Designing a nanobody against a carrier domain-containing protein

The target, a carrier domain-containing protein, has this sequence: MAELTIQDLIDIFNRSNGDQDPVEPTGDPSDVTFAALGFDSLTTLNAVRRIERKHGVELGENVISEARTPRQLLDRVNAALAAA

The starting nanobody has this sequence: EVQLVESGGGLVQPGGSLRLSCAASGFTGPPYLGAWFRQAPGKEREGVSGIVLTSDYTYYADSVKGRFTISSDNAKNTVYLQMNSLRPEDTAVYYCARALSEDAHIKRAEDYDYWGKGTLVTVSS

Folding the sequences together gives this model.
């Protein structure tokens, strides 16, 4: 059973970034906030909702404030998948 | 009181190099982002490079990628910009900036809380 990766999250965020240029991290982005990577709050919300729809999970109303880095979000997504 | 002081600007010929420094003092907690912006006469201020101070993740504008290197020395509260292969188009006042919040967008000048007064870089024959 394949789990999501950090790169999978970046790809999802880039697809949720509207007309903006894709973010291509120059190093390991795992512990950098999505905001600092260049994703605005709308992109972040859209990406989270896309993950919820695609994987059939609920990440909670507080996900944006509590999972601000790719690692934090990935851990939350993978925990939700395991609990389903 | 937070102060950011740039140094290292000056006059240099095309193809030359300069190293800018941005020493910070007066912070009560560690900032999250450091960055360099520049403004040429008659132009809008633009981002040059940024760094996430806790992880060494870096950003470069396309116009400087491969020529400029941002770095930090957290023990000295200092951020640097090594500028190589300088061109006349690089002539500008260079400003360093810091953002405290982890919600700051590395490229968005409005998200930076503290700014230096700037140092002039002139690239001319």
């Amino acid at each position: 059973m394949a789990e999501l990766t950090i790169q999978d999250l970046i790809d999802i965020f880039n697809r949720s970034n509207g007309d903006q240029d894709p973010v291509e991290p120059t190093g390991d982005p795992s512990d950098v906030t999505f905001a600092a990577l260049g994703f605005d709050s709308l992109t972040t919300l859209n990406a989270v909702r896309r993950i919820e729809r695609k994987h059939g999970v609920e990440l909670g109303e507080n996900v944006i404030s509590e999972a601000r880095t790719p690692r934090q979000l990935l851990d939350r997504v993978n925990a939700a998948l395991a609990a389903a | 009181e937070v102060q950011l002081v740039e140094s290292g600007g000056g006059l240099v010929q095309p193809g030359g190099s300069l190293r800018l420094s941005c020493a910070a003092s007066g912070f009560t907690g560690p900032p999250y982002l450091g960055a360099w912006f520049r403004q040429a006469p008659g132009k809008e201020r633009e981002g040059v490079s940024g760094i996430v101070l806790t992880s060494d993740y870096t950003y470069y504008a396309d116009s400087v990628k491969g020529r400029f290197t941002i770095s930090s020395d957290n023990a000295k509260n200092t951020v640097y910009l090594q500028m190589n292969s300088l061109r006349p188009e690089d002539t500008a006042v260079y400003y360093c900036a810091r953002a405290l919040s982890e919600d700051a967008h590395i490229k968005r000048a409005e998200d930076y809380d503290y700014w230096g007064k700037g140092t002039l870089v002139t690239v001319s024959s």

All the structures and binding outcomes here come from computation, not from measurement.

The first trial makes two mutations in the nanobody, Y32L/H105T, numbered sequentially along the chain. Y32, in CDR1, packs against target T33 and hydrogen-bonds to its backbone, and H105, in CDR3, does the same with target G38. Is this variant predicted to bind less well than the starting design, our first baseline? Yes, far less well. It has no reliably modelled position on the target. Leucine cannot make tyrosine's hydrogen bond and threonine has less reach than histidine, so either mutation could be responsible.

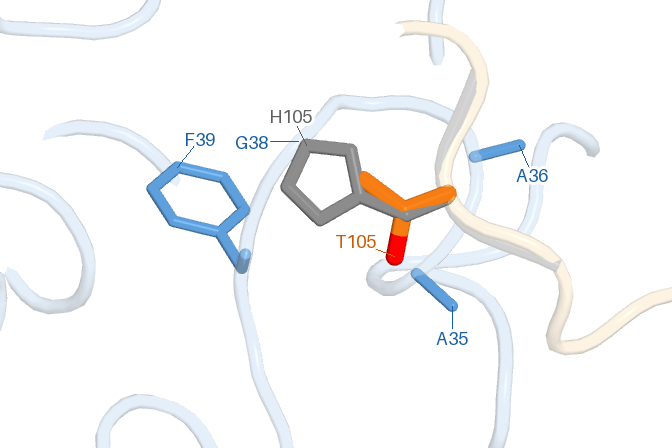
H105T near target A35, A36, G38 and F39, with the variant laid onto the earlier design's pose; in close-ups the old side chain is gray, the new one orange and target residues blue. In every panel, a dashed line is a polar contact in that particular model; the discussion ignores those that don't recur across predictions.

Y32M/S55R replaces the same tyrosine, along with a CDR2 serine that only grazes target V32. Does this make the nanobody a better binder in the prediction? No, a much worse one, again without a dependable pose. Both variants so far give up the Y32 hydrogen bond, though the long arginine may also fit poorly.

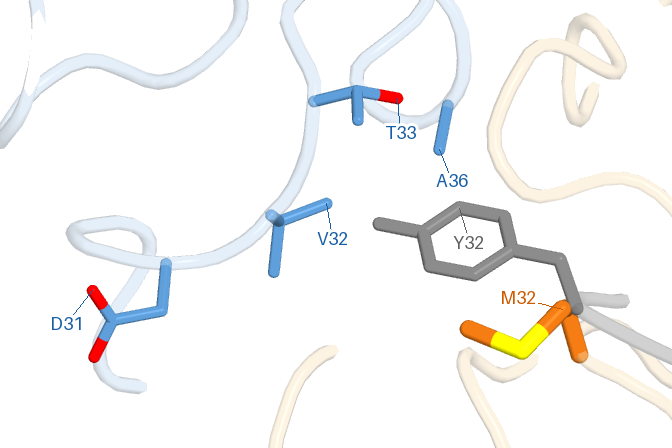
Y32M beside target D31, V32, T33 and A36.

I106L alters a CDR3 residue that rests against target A36. Can you tell whether it improves or worsens predicted binding? It improves it. L106 forms a backbone-to-backbone hydrogen bond with A36, and binder Y57 gains contact with target P29. Leucine branches farther from the main chain than isoleucine, which may let the loop settle closer. I106L joins the baseline.

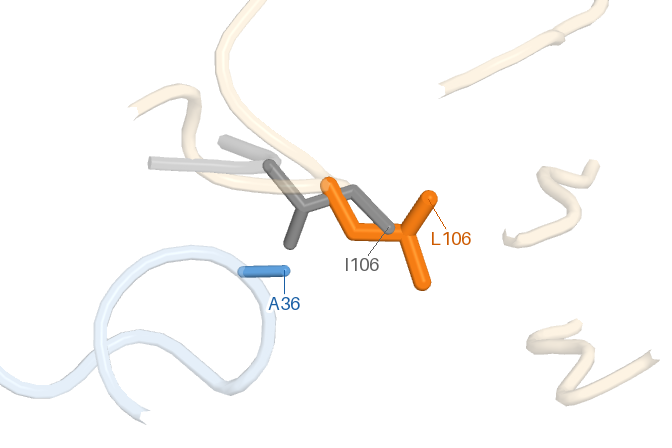
I106L next to target A36.

E102R reverses a charge in CDR3. E102 forms a salt bridge with target R68, packs against target T33 and hydrogen-bonds to T33 through its own backbone. Is the variant expected to bind less well than the baseline? No, about as well. R102 loses the salt bridge and the packing but keeps the backbone bond. The charge pair therefore seems to add little, perhaps because water competes for both partners. The baseline keeps E102.

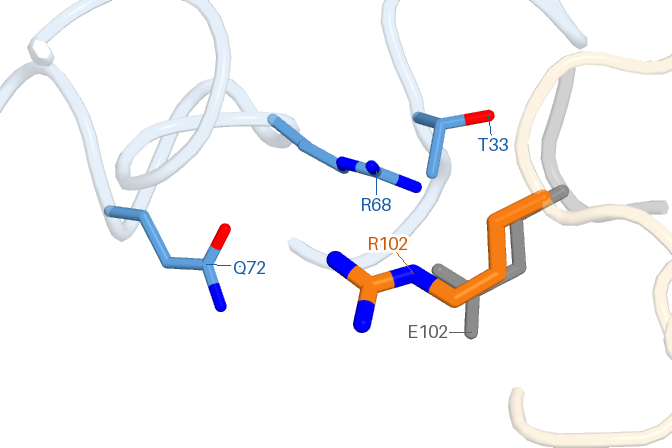
E102R with target T33, R68 and Q72.

Next comes Y57R/D103E. In CDR2, Y57 lies against target P25, G27, D28, P29, V32 and L37 and hydrogen-bonds to the backbone of T26. In CDR3, D103 has its own salt bridge to target R68. Does the pair make for a better predicted binder? No, a far worse one, with no convincing placement on the target. Flexible, charged arginine is probably a poor substitute for a ring that covers so much surface, but the longer acid at 103 could also contribute.

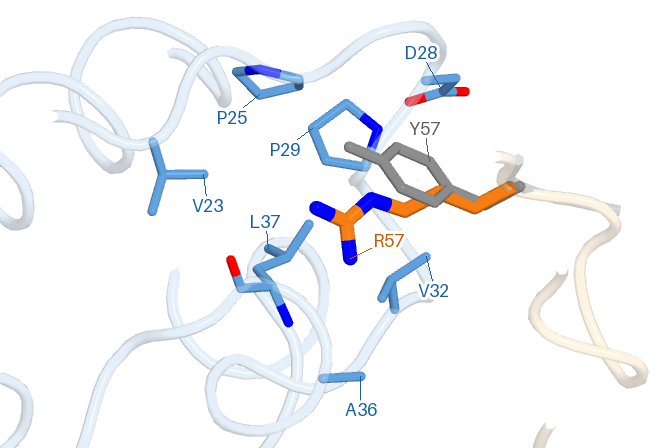
Y57R amid target P25, D28, P29, V32 and L37, with the variant laid onto the earlier design's pose.

Y32M/S55N again replaces the tyrosine that holds target T33, and changes S55, now in faint contact with target D31 and V32. Would you expect predicted binding to improve or worsen? It worsens. N55 gains a hydrogen bond to the backbone of D31, but M32 makes no lasting contact with the target. A likely reading is that the new bond cannot make up for the missing tyrosine.

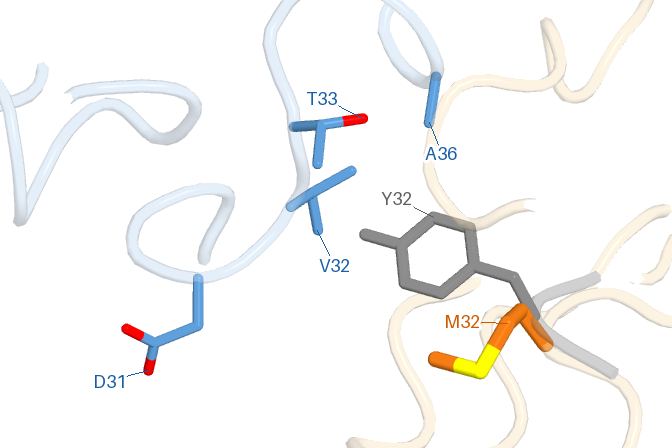
Y32M with target D31, V32, T33 and A36.

In Y59I/A104E, the CDR2 residue Y59 only brushes target T26, while A104, in CDR3, shares a backbone-to-backbone hydrogen bond with target A36. Is this variant modelled to bind less well than the baseline? Yes, by a wide margin, and no trustworthy pose emerges. A larger, charged side chain at 104 might disturb the close approach of the two backbones, or Y59 might support its own loop. The trial cannot separate these possibilities.

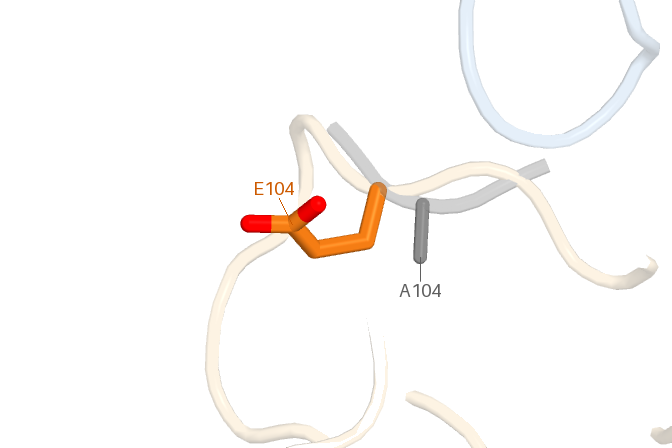
A104E, with no target residue close enough to be drawn.

Y32H, on its own, puts a smaller ring in place of the tyrosine that packs on and hydrogen-bonds to target T33. Does it give a better binder in the model? No, a worse one. H32 only skims target T33 and A36, and the hydrogen bond is gone. This isolates position 32 and suggests that it needs tyrosine's long ring and terminal hydroxyl, which leucine and methionine also lack.

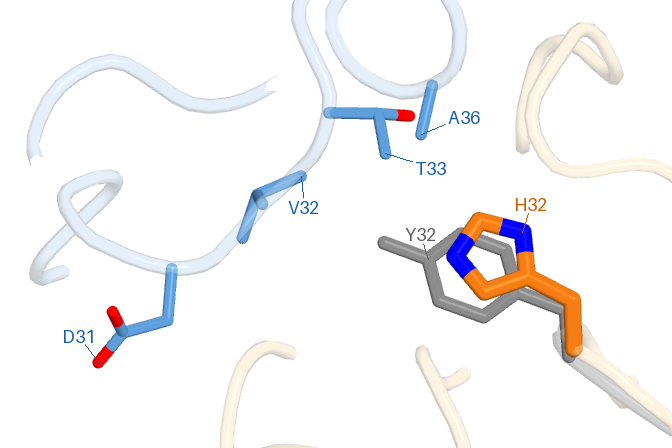
Y32H beside target D31, V32, T33 and A36.

S55F puts a large ring where the serine scarcely meets target D31 and V32. Can you tell which way predicted binding moves? It gets worse. F55 does pack against D31, so added contact is not necessarily a gain. A nonpolar ring beside an aspartate may shield it from water without offering a hydrogen bond in return.

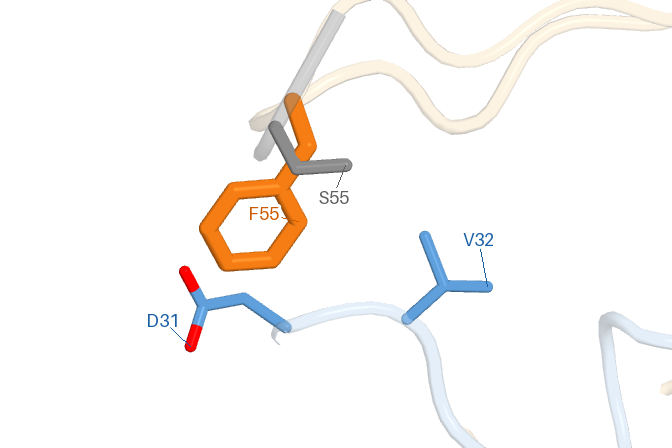
S55F near target D31 and V32.

S55N/E102L changes that lightly engaged serine together with the glutamate that contacts target T33 and pairs with target R68. Is the variant predicted to bind less well than the baseline? No, it is predicted to bind better. N55 hydrogen-bonds to the backbone of target D31, while L102 keeps the backbone bond to T33 and packs against both T33 and R68. Arginine's stalk and threonine's methyl group offer nonpolar surface that plausibly suits leucine. Neither mutation can take sole credit, and both enter the baseline.

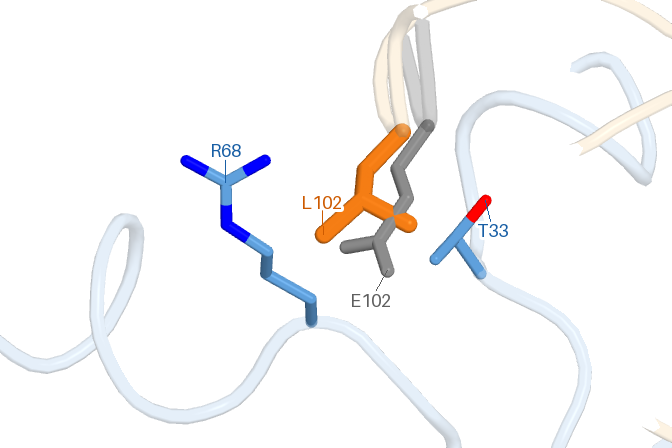
E102L with target T33 and R68.

N55F/Y57S replaces the asparagine bonded to target D31 and the tyrosine spread across the target's P25 to P29 loop, V32 and L37. Does this yield a better predicted binder? No, a far worse one that cannot be placed with confidence. Phenylalanine at 55 was already unfavorable alone, and serine is presumably too small to cover the surface under Y57.

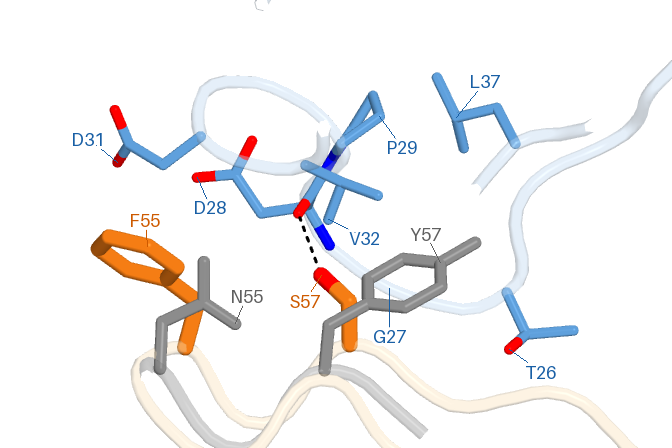
Y57S and N55F with target T26, G27, D28, P29, D31, V32 and L37.

T58N/H105N introduces two asparagines. T58, in CDR2, hydrogen-bonds through its backbone to target T26, and H105 at this stage just packs against target G38. Does predicted binding improve or worsen? It improves. N58 keeps the backbone bond, while N105 only lightly touches target A35, A36 and G38. Binder V52 loses its packing on target V32, and Y57 loses contact with target P29. These contacts do not explain the gain or show which mutation supplies it. Both are carried into the baseline.

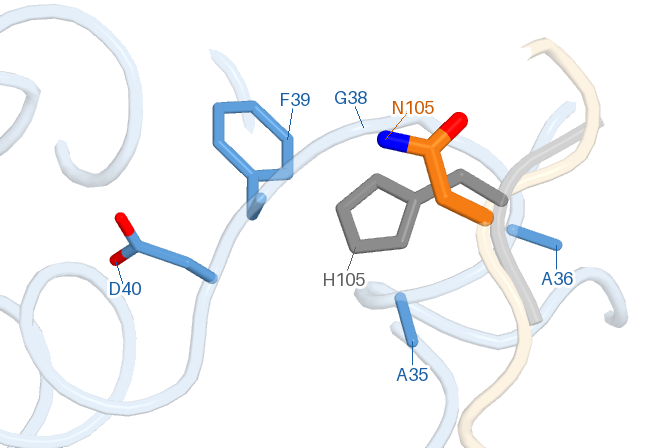
H105N near target A35, A36, G38, F39 and D40.

N55A/L102E alters the asparagine bonded to the target's D31 backbone and the leucine lying against target T33 and R68. Is this variant expected to bind less well than the baseline? Yes, less well. A55 merely grazes target D31 and V32, and E102 restores the salt bridge to R68. Binder V52 and Y57 regain their contacts with target V32 and P29, while L106 loses the packing it had on target A36. As before, N55 with L102 appears to be worth more than a small residue at 55 with a salt bridge at 102.

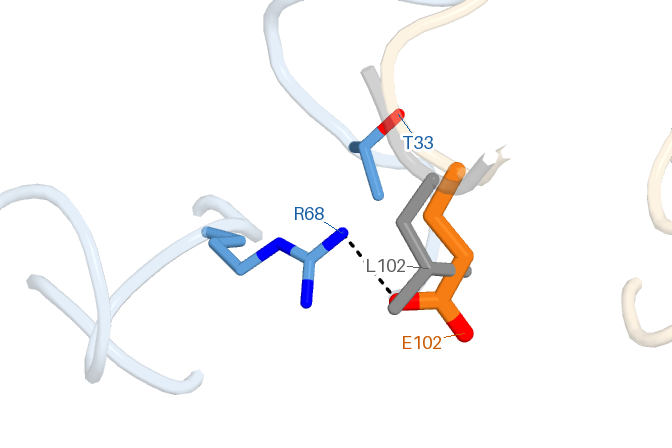
L102E with target T33 and R68.

Y57F removes just the hydroxyl from the ring that covers target P25, G27, D28, V32 and L37 and hydrogen-bonds to the T26 backbone. Does it make the nanobody a better binder by prediction? No, a worse one. F57 keeps all that packing and adds target P29, and binder V52 packs on target V32. However, the hydroxyl's bond disappears, as does the backbone bond from binder N58 to T26. The hydroxyl seems to hold this part of CDR2 against the target loop in a way that packing cannot.

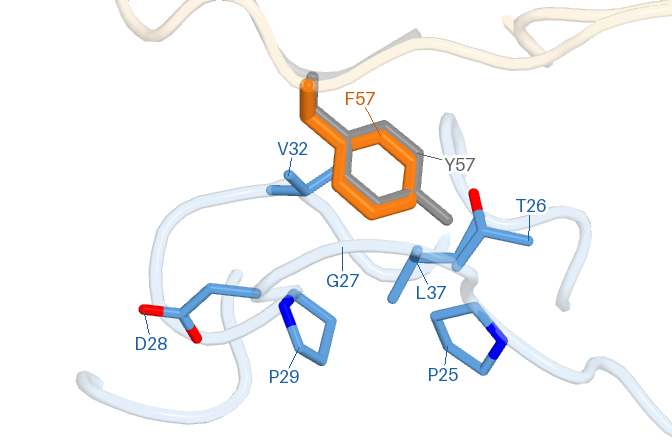
Y57F against target P25, T26, G27, D28, P29, V32 and L37.

Y57R/N105Q replaces that same broadly engaged tyrosine and lengthens the asparagine that lightly touches target A35, A36 and G38. Can you tell whether this helps or harms predicted binding? It harms it greatly, leaving no reliable pose. Y57R is the likelier cause, since it also appeared in an earlier steep drop, but N105Q is untested alone.

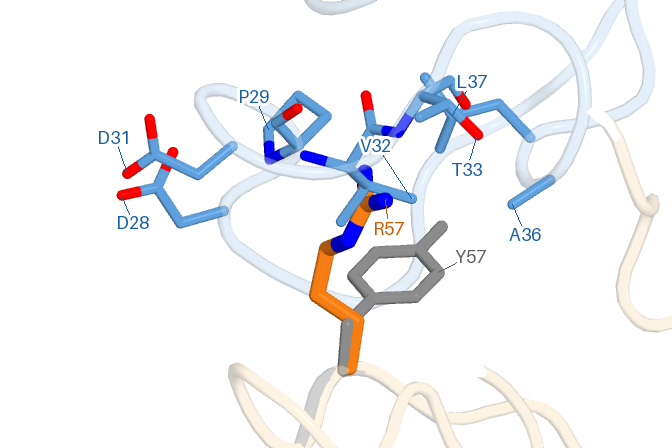
Y57R near target D28, P29, D31, V32 and L37, with the variant laid onto the earlier design's pose.

Y57R/L102F pairs the arginine substitution at the target's P25 to P29 loop with a ring in place of the leucine on target T33 and R68. Is the variant predicted to bind less well than the baseline? Yes, far less well, and its position on the target is again uncertain. Y57R has now accompanied a large loss with three different partners, which points to the missing tyrosine and tells us little about phenylalanine at 102.

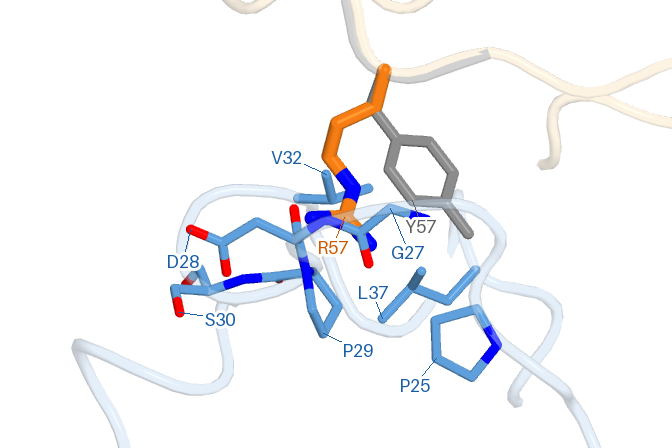
Y57R among target P25, G27, D28, P29, V32 and L37, with the variant laid onto the earlier design's pose.

The best design overall carries S55N/T58N/E102L/H105N/I106L. It is predicted to bind far better than the starting nanobody, with a confidently modelled interface. Its sequence is: EVQLVESGGGLVQPGGSLRLSCAASGFTGPPYLGAWFRQAPGKEREGVSGIVLTNDYNYYADSVKGRFTISSDNAKNTVYLQMNSLRPEDTAVYYCARALSLDANLKRAEDYDYWGKGTLVTVSS

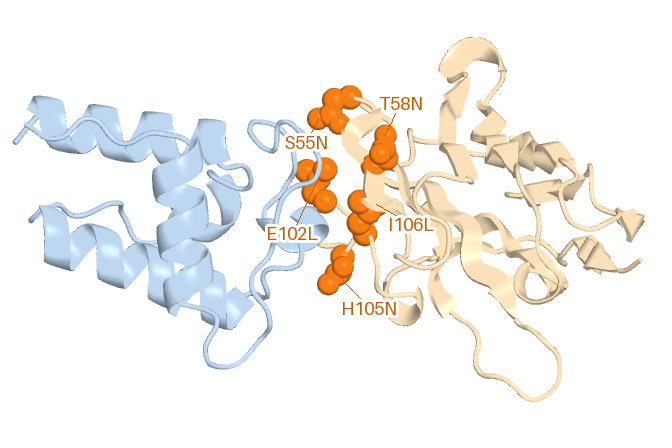
The whole final complex, with the target pale blue, the binder pale orange and the side chains that differ from the start shown as orange spheres.

The predictions favor a binder that hydrogen-bonds to this target's exposed backbone and packs closely around those bonds. Two binder tyrosines appear to carry the interface: Y32 on target T33, and Y57 across the target's P25 to P29 loop, V32 and L37. Every variant that replaced either one fared worse, even with histidine at 32 or phenylalanine at 57.

Around them, the predictions favor asparagine at binder position 55, reaching the target's D31 backbone, paired with leucine at 102 against target T33 and R68. Leucine is also preferred to isoleucine at 106, beside target A36. Asparagines at 58 and 105 help as a pair, for reasons the contacts leave open. Binder D103 keeps its salt bridge to R68 and A104 its backbone bond to A36, and leaving them in place is prudent, though neither was changed alone.

The predictions argue against giving up either tyrosine's ring or hydroxyl, against a bulky nonpolar ring at 55, and against assuming that a salt bridge at 102 or a few extra contacts will make a better binder.